# Reshaping a nanobody against a clostridial Aha1-like protein

The starting design is a nanobody modelled against the Activator of Hsp90 ATPase homologue 1/2-like C-terminal domain-containing protein from Clostridium swellfunianum. Every structure and outcome here comes from computer prediction, and none has been measured at the bench.

Target: MKTLTFETTILTTLEKLWSAWTCPELITKWFAPEANISPVVGGAFELFFDPSNKEHMTTKGCKIIEFNPYKTLSVTWKGPDDFENIMNKTPLTVVNVTFLEEGKLLKVKVAHCGFGDDKQWNDAINWHEIAWNGVLISLKDYLENNEGVCCCCS

Starting nanobody: QVQLVESGGGLVQAGDSLRLSCAASGLTLSNYIMGWFRQAPGREREFVASILSNSPYTYGTDSVKGRFAISRDNAKNTMYLQMNSLKPEDTAVYYCAALDPRRPGFGYLYWGQGTQVTVSS

In silico complex, binder last:
Amino acid sequence: MKTLTFETTILTTLEKLWSAWTCPELITKWFAPEANISPVVGGAFELFFDPSNKEHMTTKGCKIIEFNPYKTLSVTWKGPDDFENIMNKTPLTVVNVTFLEEGKLLKVKVAHCGFGDDKQWNDAINWHEIAWNGVLISLKDYLENNEGVCCCCS
Amino acid sequence: QVQLVESGGGLVQAGDSLRLSCAASGLTLSNYIMGWFRQAPGREREFVASILSNSPYTYGTDSVKGRFAISRDNAKNTMYLQMNSLKPEDTAVYYCAALDPRRPGFGYLYWGQGTQVTVSS
Repeated sequence: MKTLTFETTILTTLEKLWSAWTCPELITKWFAPEANISPVVGGAFELFFDPSNKEHMTTKGCKIIEFNPYKTLSVTWKGPDDFENIMNKTPLTVVNVTFLEEGKLLKVKVAHCGFGDDKQWNDAINWHEIAWNGVLISLKDYLENNEGVCCCCS
Repeated sequence: QVQLVESGGGLVQAGDSLRLSCAASGLTLSNYIMGWFRQAPGREREFVASILSNSPYTYGTDSVKGRFAISRDNAKNTMYLQMNSLKPEDTAVYYCAALDPRRPGFGYLYWGQGTQVTVSS
């Protein structure tokens, strides 16, 4: 099992950063064009990267498994369609997001756990390394400059 | 048709610097998330660094932090990897890759054919 880790620092408030991840009206400014989020443990965490076909490129069926306001958000995850035979069946991978204050800046850490180690999983890892870095750059641009660009959006 | 062509590899000694280039055709580099990967013989391809098309911000993996810097020149449609303080463990074939953030690539990255970097002790 492999864990991918990513982090960035953002000049923002904790309230804005938390809301960017948990409020469906805000997450659609920087992550995915459409979202369904019920912000409680067991609630939905569903992103739709192709609004014209919600059965594809989606985390439909994914749930919040840890919800500690302003500190930790953990969700089950699904991959893009090309990796559905490894990522979209049980056990799902898990994304852990943590928020840390560092002076006037906020650090966001993303830990994506549950990747296997064969060839097909390695292709999924390579894809997510590019995609997650793009997502965090978009988040930073959104919160600092109101210039978010959804990664892997249509 | 998309093509990514790496260049600038070679044989160097530990402590030396190299600059790799990734020239793109068939895509406008500023519209893509770009990255560098490397693969040593008998090992898995590993992520090195990435840059978002419209942002000055970049990300690099811990093993190259402070030594490697990714950059781009949109007018030349070219991405670069500046590699400083090279170590023998940096020996690998280096690949550039591109992801279109506006089209679901469906797990598909565009890849270059690679350029060899060899660092002797």

Residues are numbered straight along each chain, with no antibody scheme. The nanobody lies against a target helix, with framework residues Phe37, Phe47 and Trp111 covering the target's Asn126, Glu129 and Ile130. Its CDR1 and CDR2 loops sit farther along, near target Gly134 and Ile137, while CDR3 reaches target Trp127 and the cysteine-rich tail.

Each candidate makes swaps in the reference, the best nanobody so far, and is compared with it.

## S50K + L52H

What happens with larger polar residues in CDR2, where Ser50 grazes target Ile130 and Asn133, and Leu52 rests on target Ile137? The candidate is predicted to bind far more weakly. No reliable pose emerges, perhaps because lysine and histidine are costly to bury against isoleucines.

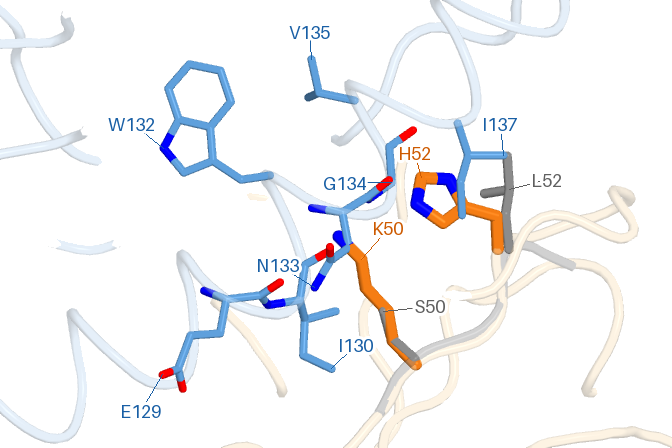
L52H and S50K laid onto the earlier pose near target Ile130, Asn133 and Ile137, with old side chains gray, new ones orange and target residues blue. Each close-up shows one of several predicted models, with close polar atoms joined by dashes; a bond that most other predictions lack is treated as absent in the text.

## N54G + G107H

Asn54 in CDR2 brushes target Asp141 and Val149, and Gly107 in CDR3 brushes target Asp82 and Trp127. Do such light contacts leave freedom for change? This pair is far inferior by the score, with no trustworthy pose. Either swap could alter a loop's shape, but the contacts do not reveal the cause.

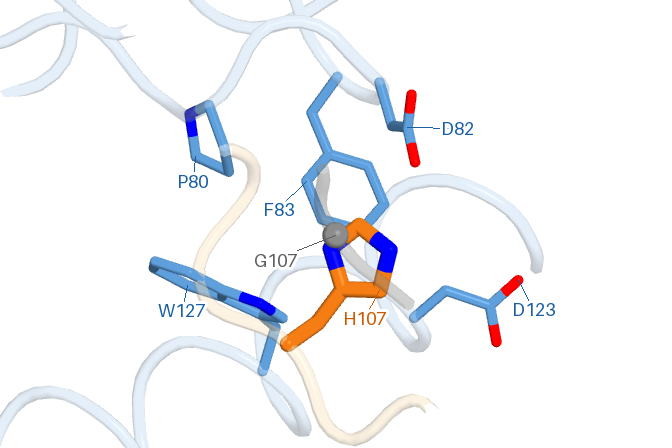
G107H laid onto the earlier pose near target Pro80, Asp82 and Trp127.

## L52I + G105S

How about gentler swaps at Leu52, on target Ile137, and Gly105, which skims target Asp82? Predicted binding is about the same, and the reference stays. Ile52 and Ser105 keep those contacts, and the nanobody's Pro101 now also leans on target Cys152. Exchanging leucine for its isomer probably preserves much the same greasy surface.

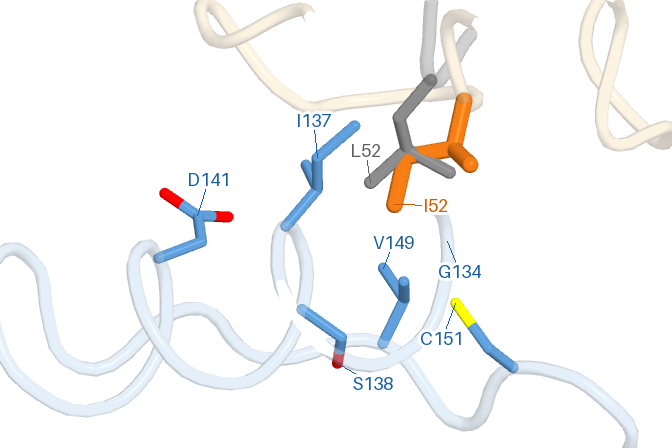
L52I beside target Gly134, Ile137 and Val149.

## L99K + P101T

In CDR3, Leu99 nestles against target Trp127, Ile130 and Ala131, while Pro101 touches target Cys151 and forms backbone hydrogen bonds with Cys152 and Cys153. Can both turn polar? The swaps are predicted to weaken binding greatly, leaving no dependable pose. A charge in that hydrophobic patch is a plausible cause, though the threonine may contribute.

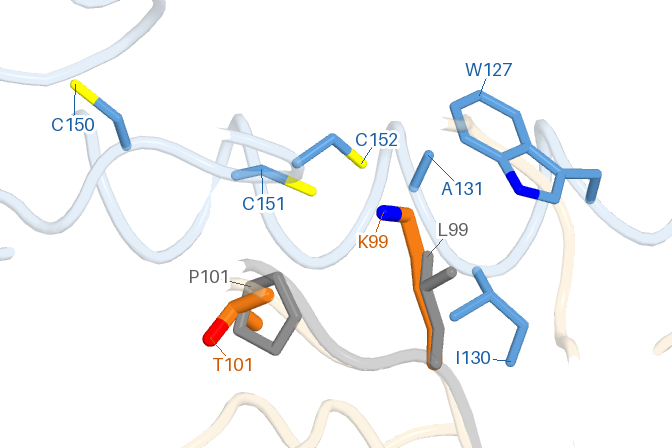
L99K and P101T laid onto the earlier pose near target Trp127, Ile130 and Cys151.

## L52A + P101L

What if Leu52 shrinks beside target Ile137, while Pro101, on the target's tail, becomes leucine? This candidate is predicted to bind more tightly and becomes the reference.

Ala52 still reaches Ile137. Leu101 packs against target Trp127, Ala131 and Cys151, keeping the backbone bond to Cys152 but not Cys153. The nanobody's Phe106 gains target Cys152, while its Pro104 leaves target Met57 and its Leu109 leaves target Ile130. Leucine may fill the space between helix and tail better, although neither swap is tested alone.

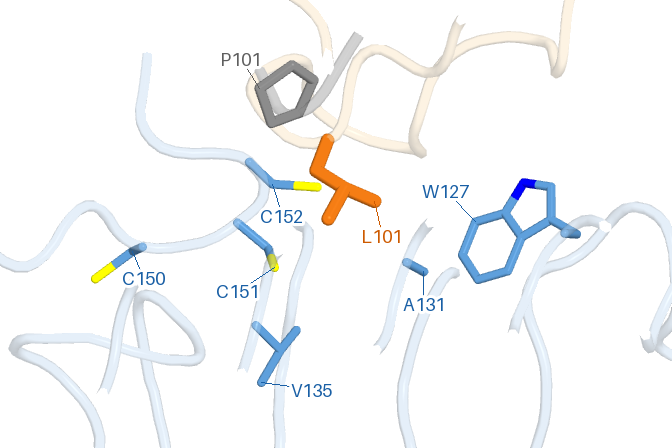
P101L among target Trp127, Ala131, Cys151 and Cys152.

## D100G + G107F

Asp100 has no lasting target contact, and Gly107 only grazes target Trp127. What comes of removing one side chain and adding another? The pair is predicted to strengthen binding, and both swaps carry forward.

Gly100 also stays clear of the target, but Phe107 settles among target Phe49, Met57, Pro80, Trp127 and Cys151, with a backbone hydrogen bond to Trp127. The nanobody's Phe106 picks up target Asp50, and its Leu101 releases Trp127. The ring probably fills a hydrophobic hollow that suits it better than polar histidine, and Gly100 may help the loop bend.

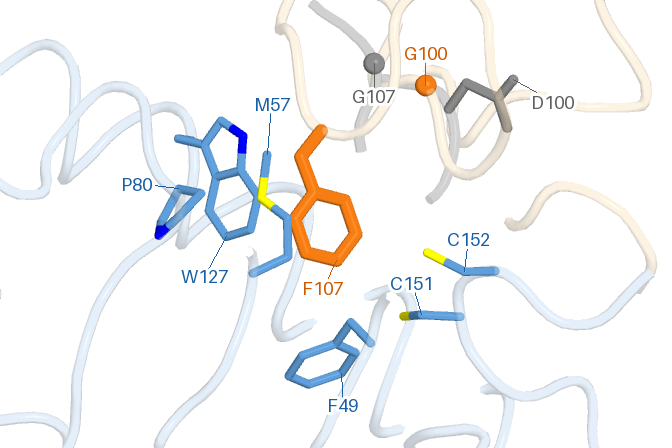
G107F and D100G, with target Phe49, Met57, Pro80 and Trp127.

## I33R + R102P

Ile33 in CDR1 sits on target Ile130 and Gly134, and Arg102 hydrogen-bonds to the backbone of target Cys153. How do arginine and proline fare in their places? Much weaker binding is predicted.

The pose shifts: Arg33 hardly reaches Ile130, Pro102 holds no steady contact, and the nanobody's Phe106 loses target Phe49, Asp50 and Met57. Arginine likely suits this nonpolar helix face poorly, and proline cannot donate a hydrogen bond.

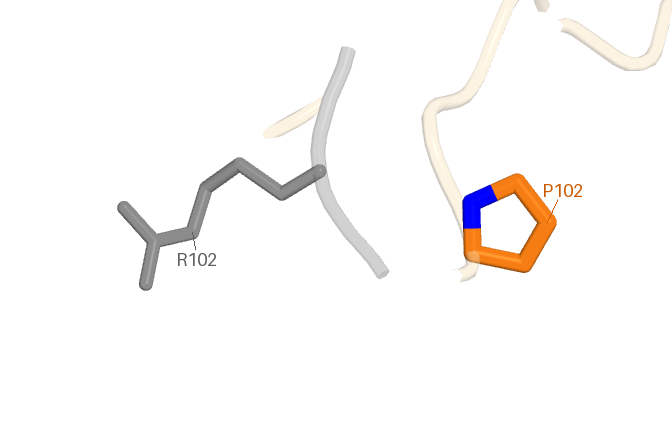
R102P, with the old binder laid onto the new pose and no target residue close enough to draw.

## L101P + R102G

Leu101 touches target Cys151 and bonds to the backbone of Cys152, next to Arg102's bond with target Cys153. Can proline and glycine stand in? By the score, the candidate is far inferior.

Neither new residue keeps a steady contact. The nanobody's Phe107 loses its hydrogen bond to target Trp127, though its Leu109 regains target Ile130. Proline engaged the tail in the starting design, so the trouble may lie in its combination with glycines on both sides.

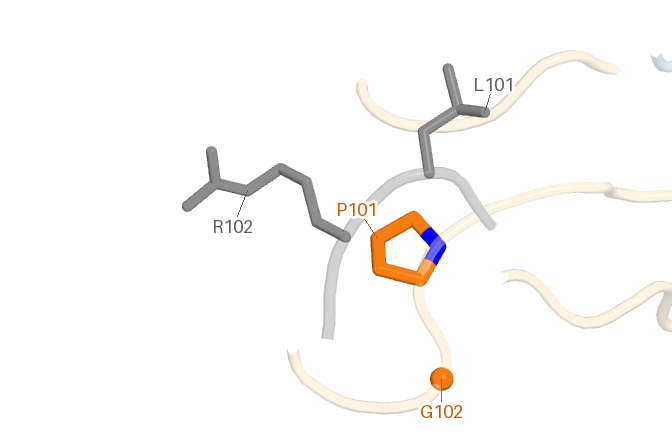
L101P and R102G, with the old binder laid onto the new pose and no target residue near enough to show.

## F106M + L109W

Phe106 lies against target Phe49, Asp50, Met57 and Cys152, and Leu109 against target Trp127. Are other hydrophobic residues interchangeable with them? Here binding is predicted to weaken sharply, and the pose is uncertain. Methionine lacks the flat ring, and tryptophan may fit poorly in leucine's space.

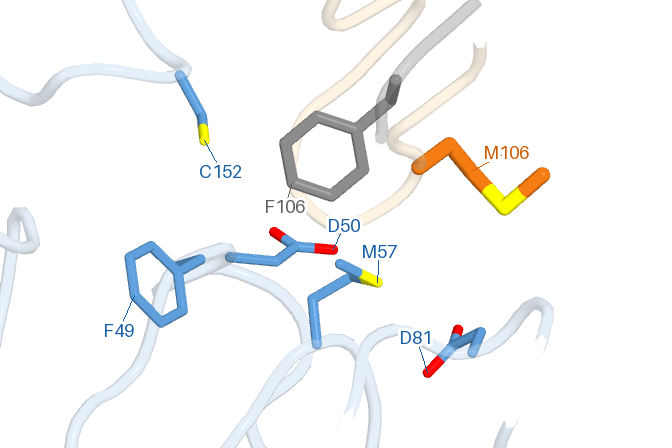
F106M near target Phe49, Asp50, Met57 and Cys152.

## G35V + F106R

What about valine for Gly35, which skims target Ile130, and arginine for Phe106, in its patch around target Phe49 and Asp50? The result is predicted to bind much more weakly, without a credible pose. Arginine could in principle pair with Asp50, but the patch may need a ring. Valine may also crowd the helix.

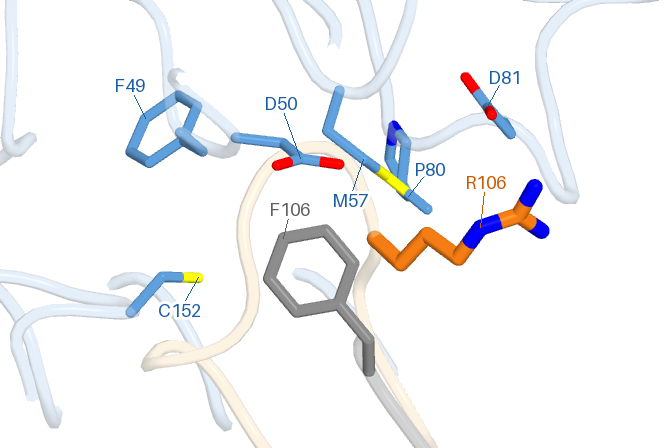
F106R laid onto the earlier pose near target Phe49, Asp50 and Met57.

## R103Y + F107W

Arg103 forms a salt bridge with target Asp50, and Phe107 occupies the hollow by target Phe49, Met57 and Trp127. What do tyrosine and tryptophan bring? They are predicted to weaken binding.

Tyr103 finds no steady partner. Trp107 keeps Met57 and Trp127, hydrogen bond included, but loses target Phe49, Pro80 and Cys151. The nanobody's Phe106 trades target Phe49 and Asp50 for Asp82. The missing charge pair and an oversized ring may both unseat the loop.

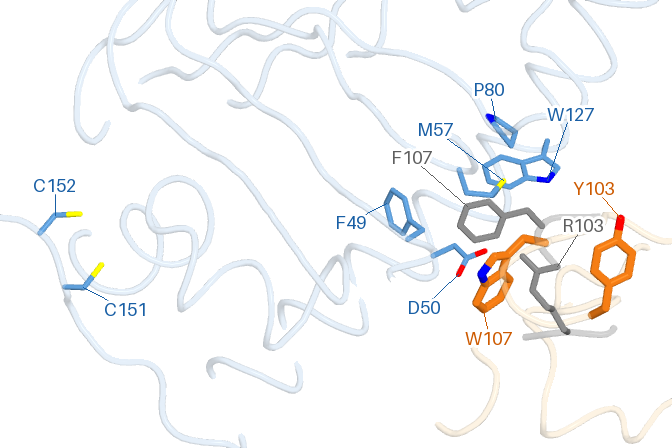
R103Y and F107W with target Phe49, Asp50, Met57 and Trp127.

## S55D + L109A

Ser55 in CDR2 lightly touches target Ile137 and Asp141, while Leu109 leans on target Trp127. How do an acid and a smaller side chain perform? The candidate is far inferior by the score and has no reliable pose. Asp55 could repel Asp141, and alanine could leave a gap at Trp127.

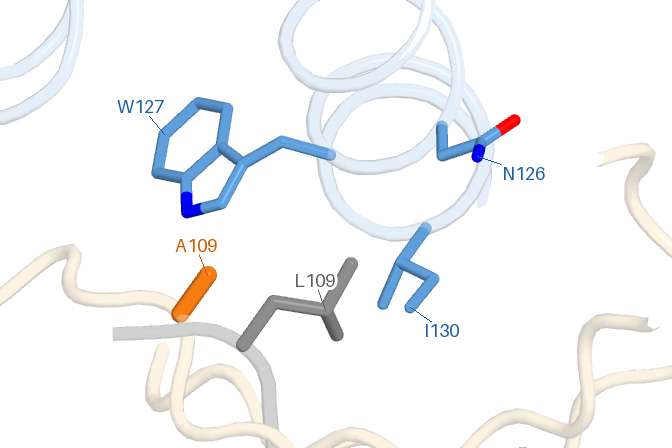
L109A beside target Asn126, Trp127 and Ile130.

## I33W + Y57Q

What follows from enlarging Ile33, on target Ile130 and Gly134, while replacing Tyr57, on target Ile137 and Lys140? Tighter binding is predicted, making this the new reference.

Trp33 spans target Ala131, Gly134, Val135 and Cys151, and Gln57 retains only Ile137. The target's small alanine and glycine probably leave room for a broad ring to lie flat and reach the tail, though the glutamine's share cannot be separated.

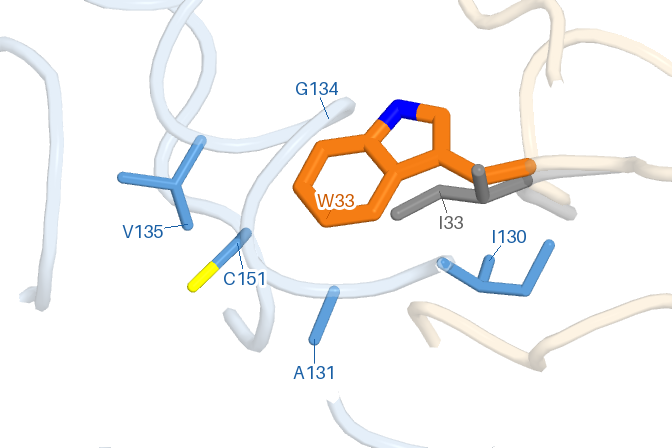
I33W against target Ala131, Gly134, Val135 and Cys151.

## Q57L + L109F

Gln57 contacts target Ile137, and Leu109 contacts target Trp127. How do leucine and phenylalanine suit these nonpolar neighbours? The nanobody is predicted to bind far more weakly, and its placement is uncertain. Both swaps look chemically reasonable, but with tryptophan and alanine also in poor candidates, position 109 may need leucine's particular shape.

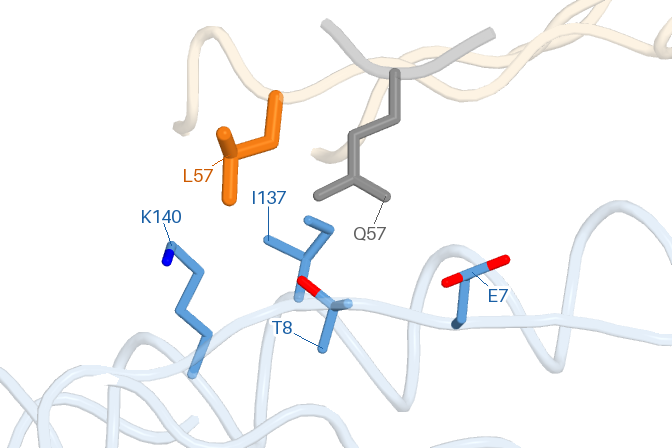
Q57L laid onto the earlier pose near target Ile137 and Lys140.

## F107M + L109Y

Phe107 packs against target Phe49, Met57 and Trp127, sharing that tryptophan with Leu109. Can the ring move from one position to the other? A large loss of binding is predicted, with no convincing pose. Tyrosine fits the suspicion that position 109 is shape-sensitive, although flexible methionine could also be responsible.

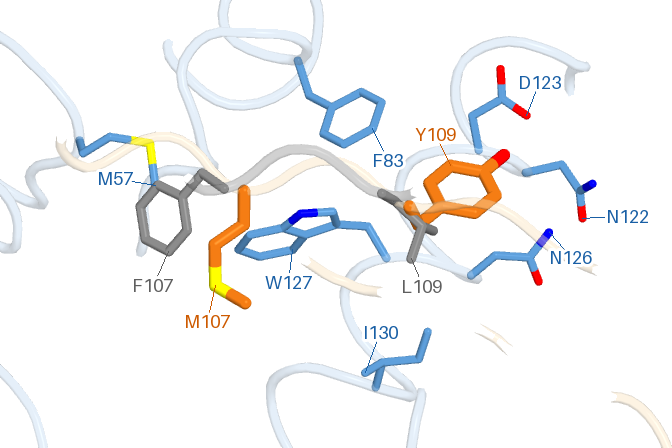
F107M and L109Y near target Met57, Asn126, Trp127 and Ile130.

## F107L + Y108R

What if Phe107 becomes leucine in its hollow by target Trp127, and Tyr108, which brushes target Asp82, becomes arginine? The two designs are about level by the score, so the reference is kept.

Leu107 preserves the contacts with target Phe49, Met57 and Trp127, including the backbone hydrogen bond, and Arg108 forms a salt bridge with Asp82. Leucine may be an adequate filler and the bridge worth little, or a small loss and gain may cancel.

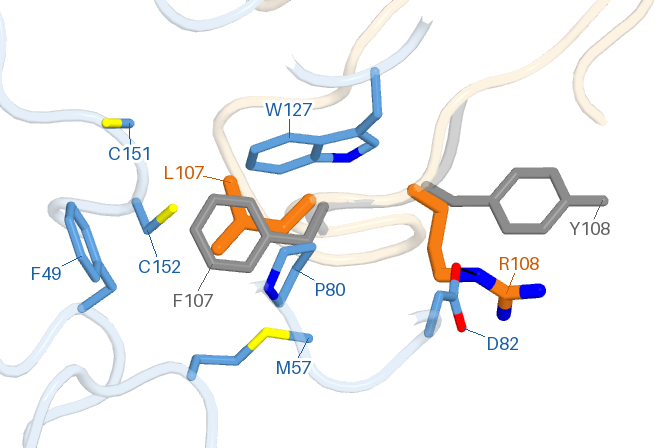
F107L and Y108R with target Phe49, Met57, Asp82 and Trp127.

## S50Y + R103Y

Ser50 sits just within reach of target Ile130 and Asn133, and Arg103 pairs with target Asp50. Is tyrosine a match for both sites? The swaps are predicted to weaken binding severely, and no pose is dependable. Like lysine, tyrosine may be too large at position 50, and at 103 it cannot supply the positive charge.

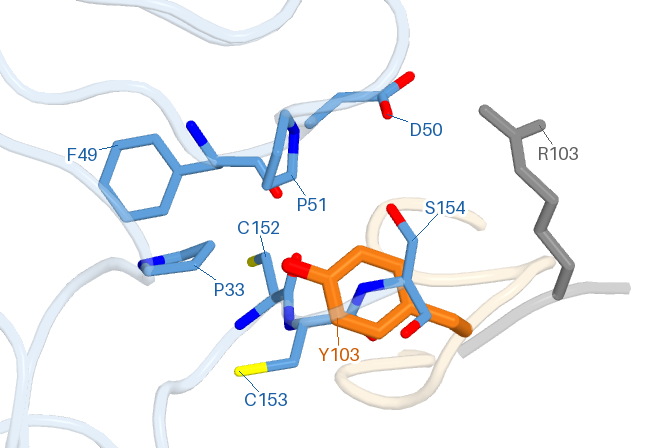
R103Y laid onto the earlier pose near target Phe49, Asp50 and Cys152.

## What this target wants

The best design carries I33W + L52A + Y57Q + D100G + P101L + G107F. It is far superior to the start by the score, with a confidently predicted interface.

Final nanobody: QVQLVESGGGLVQAGDSLRLSCAASGLTLSNYWMGWFRQAPGREREFVASIASNSPQTYGTDSVKGRFAISRDNAKNTMYLQMNSLKPEDTAVYYCAALGLRRPGFFYLYWGQGTQVTVSS

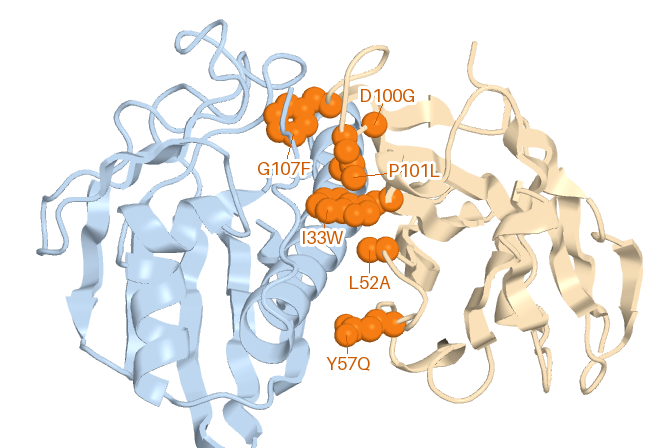
The whole final complex, with the target pale blue, the binder pale orange and side chains that differ from the start as orange spheres.

The predictions favor hydrophobic cover for the target helix: a broad ring at nanobody position 33 over target Ala131 and Gly134, and leucines at 99 and 109 against target Trp127. The framework's Phe37, Glu44, Phe47 and Trp111, along with Tyr59 in CDR2, also contact the helix, but were never varied.

On the neighbouring target loops, they favor phenylalanine at nanobody position 106 and phenylalanine or perhaps leucine at 107, against target Phe49 and Met57, with the nanobody's Arg103 paired to target Asp50. Alanine at 52 and glutamine at 57 suffice beside target Ile137.

Since swaps always come in pairs, the warnings are inferences. The predictions argue against charge at nanobody positions 33, 99 and 106, bulk at 35 and 50, tryptophan at 107, and replacing Arg102, Arg103 or Leu109.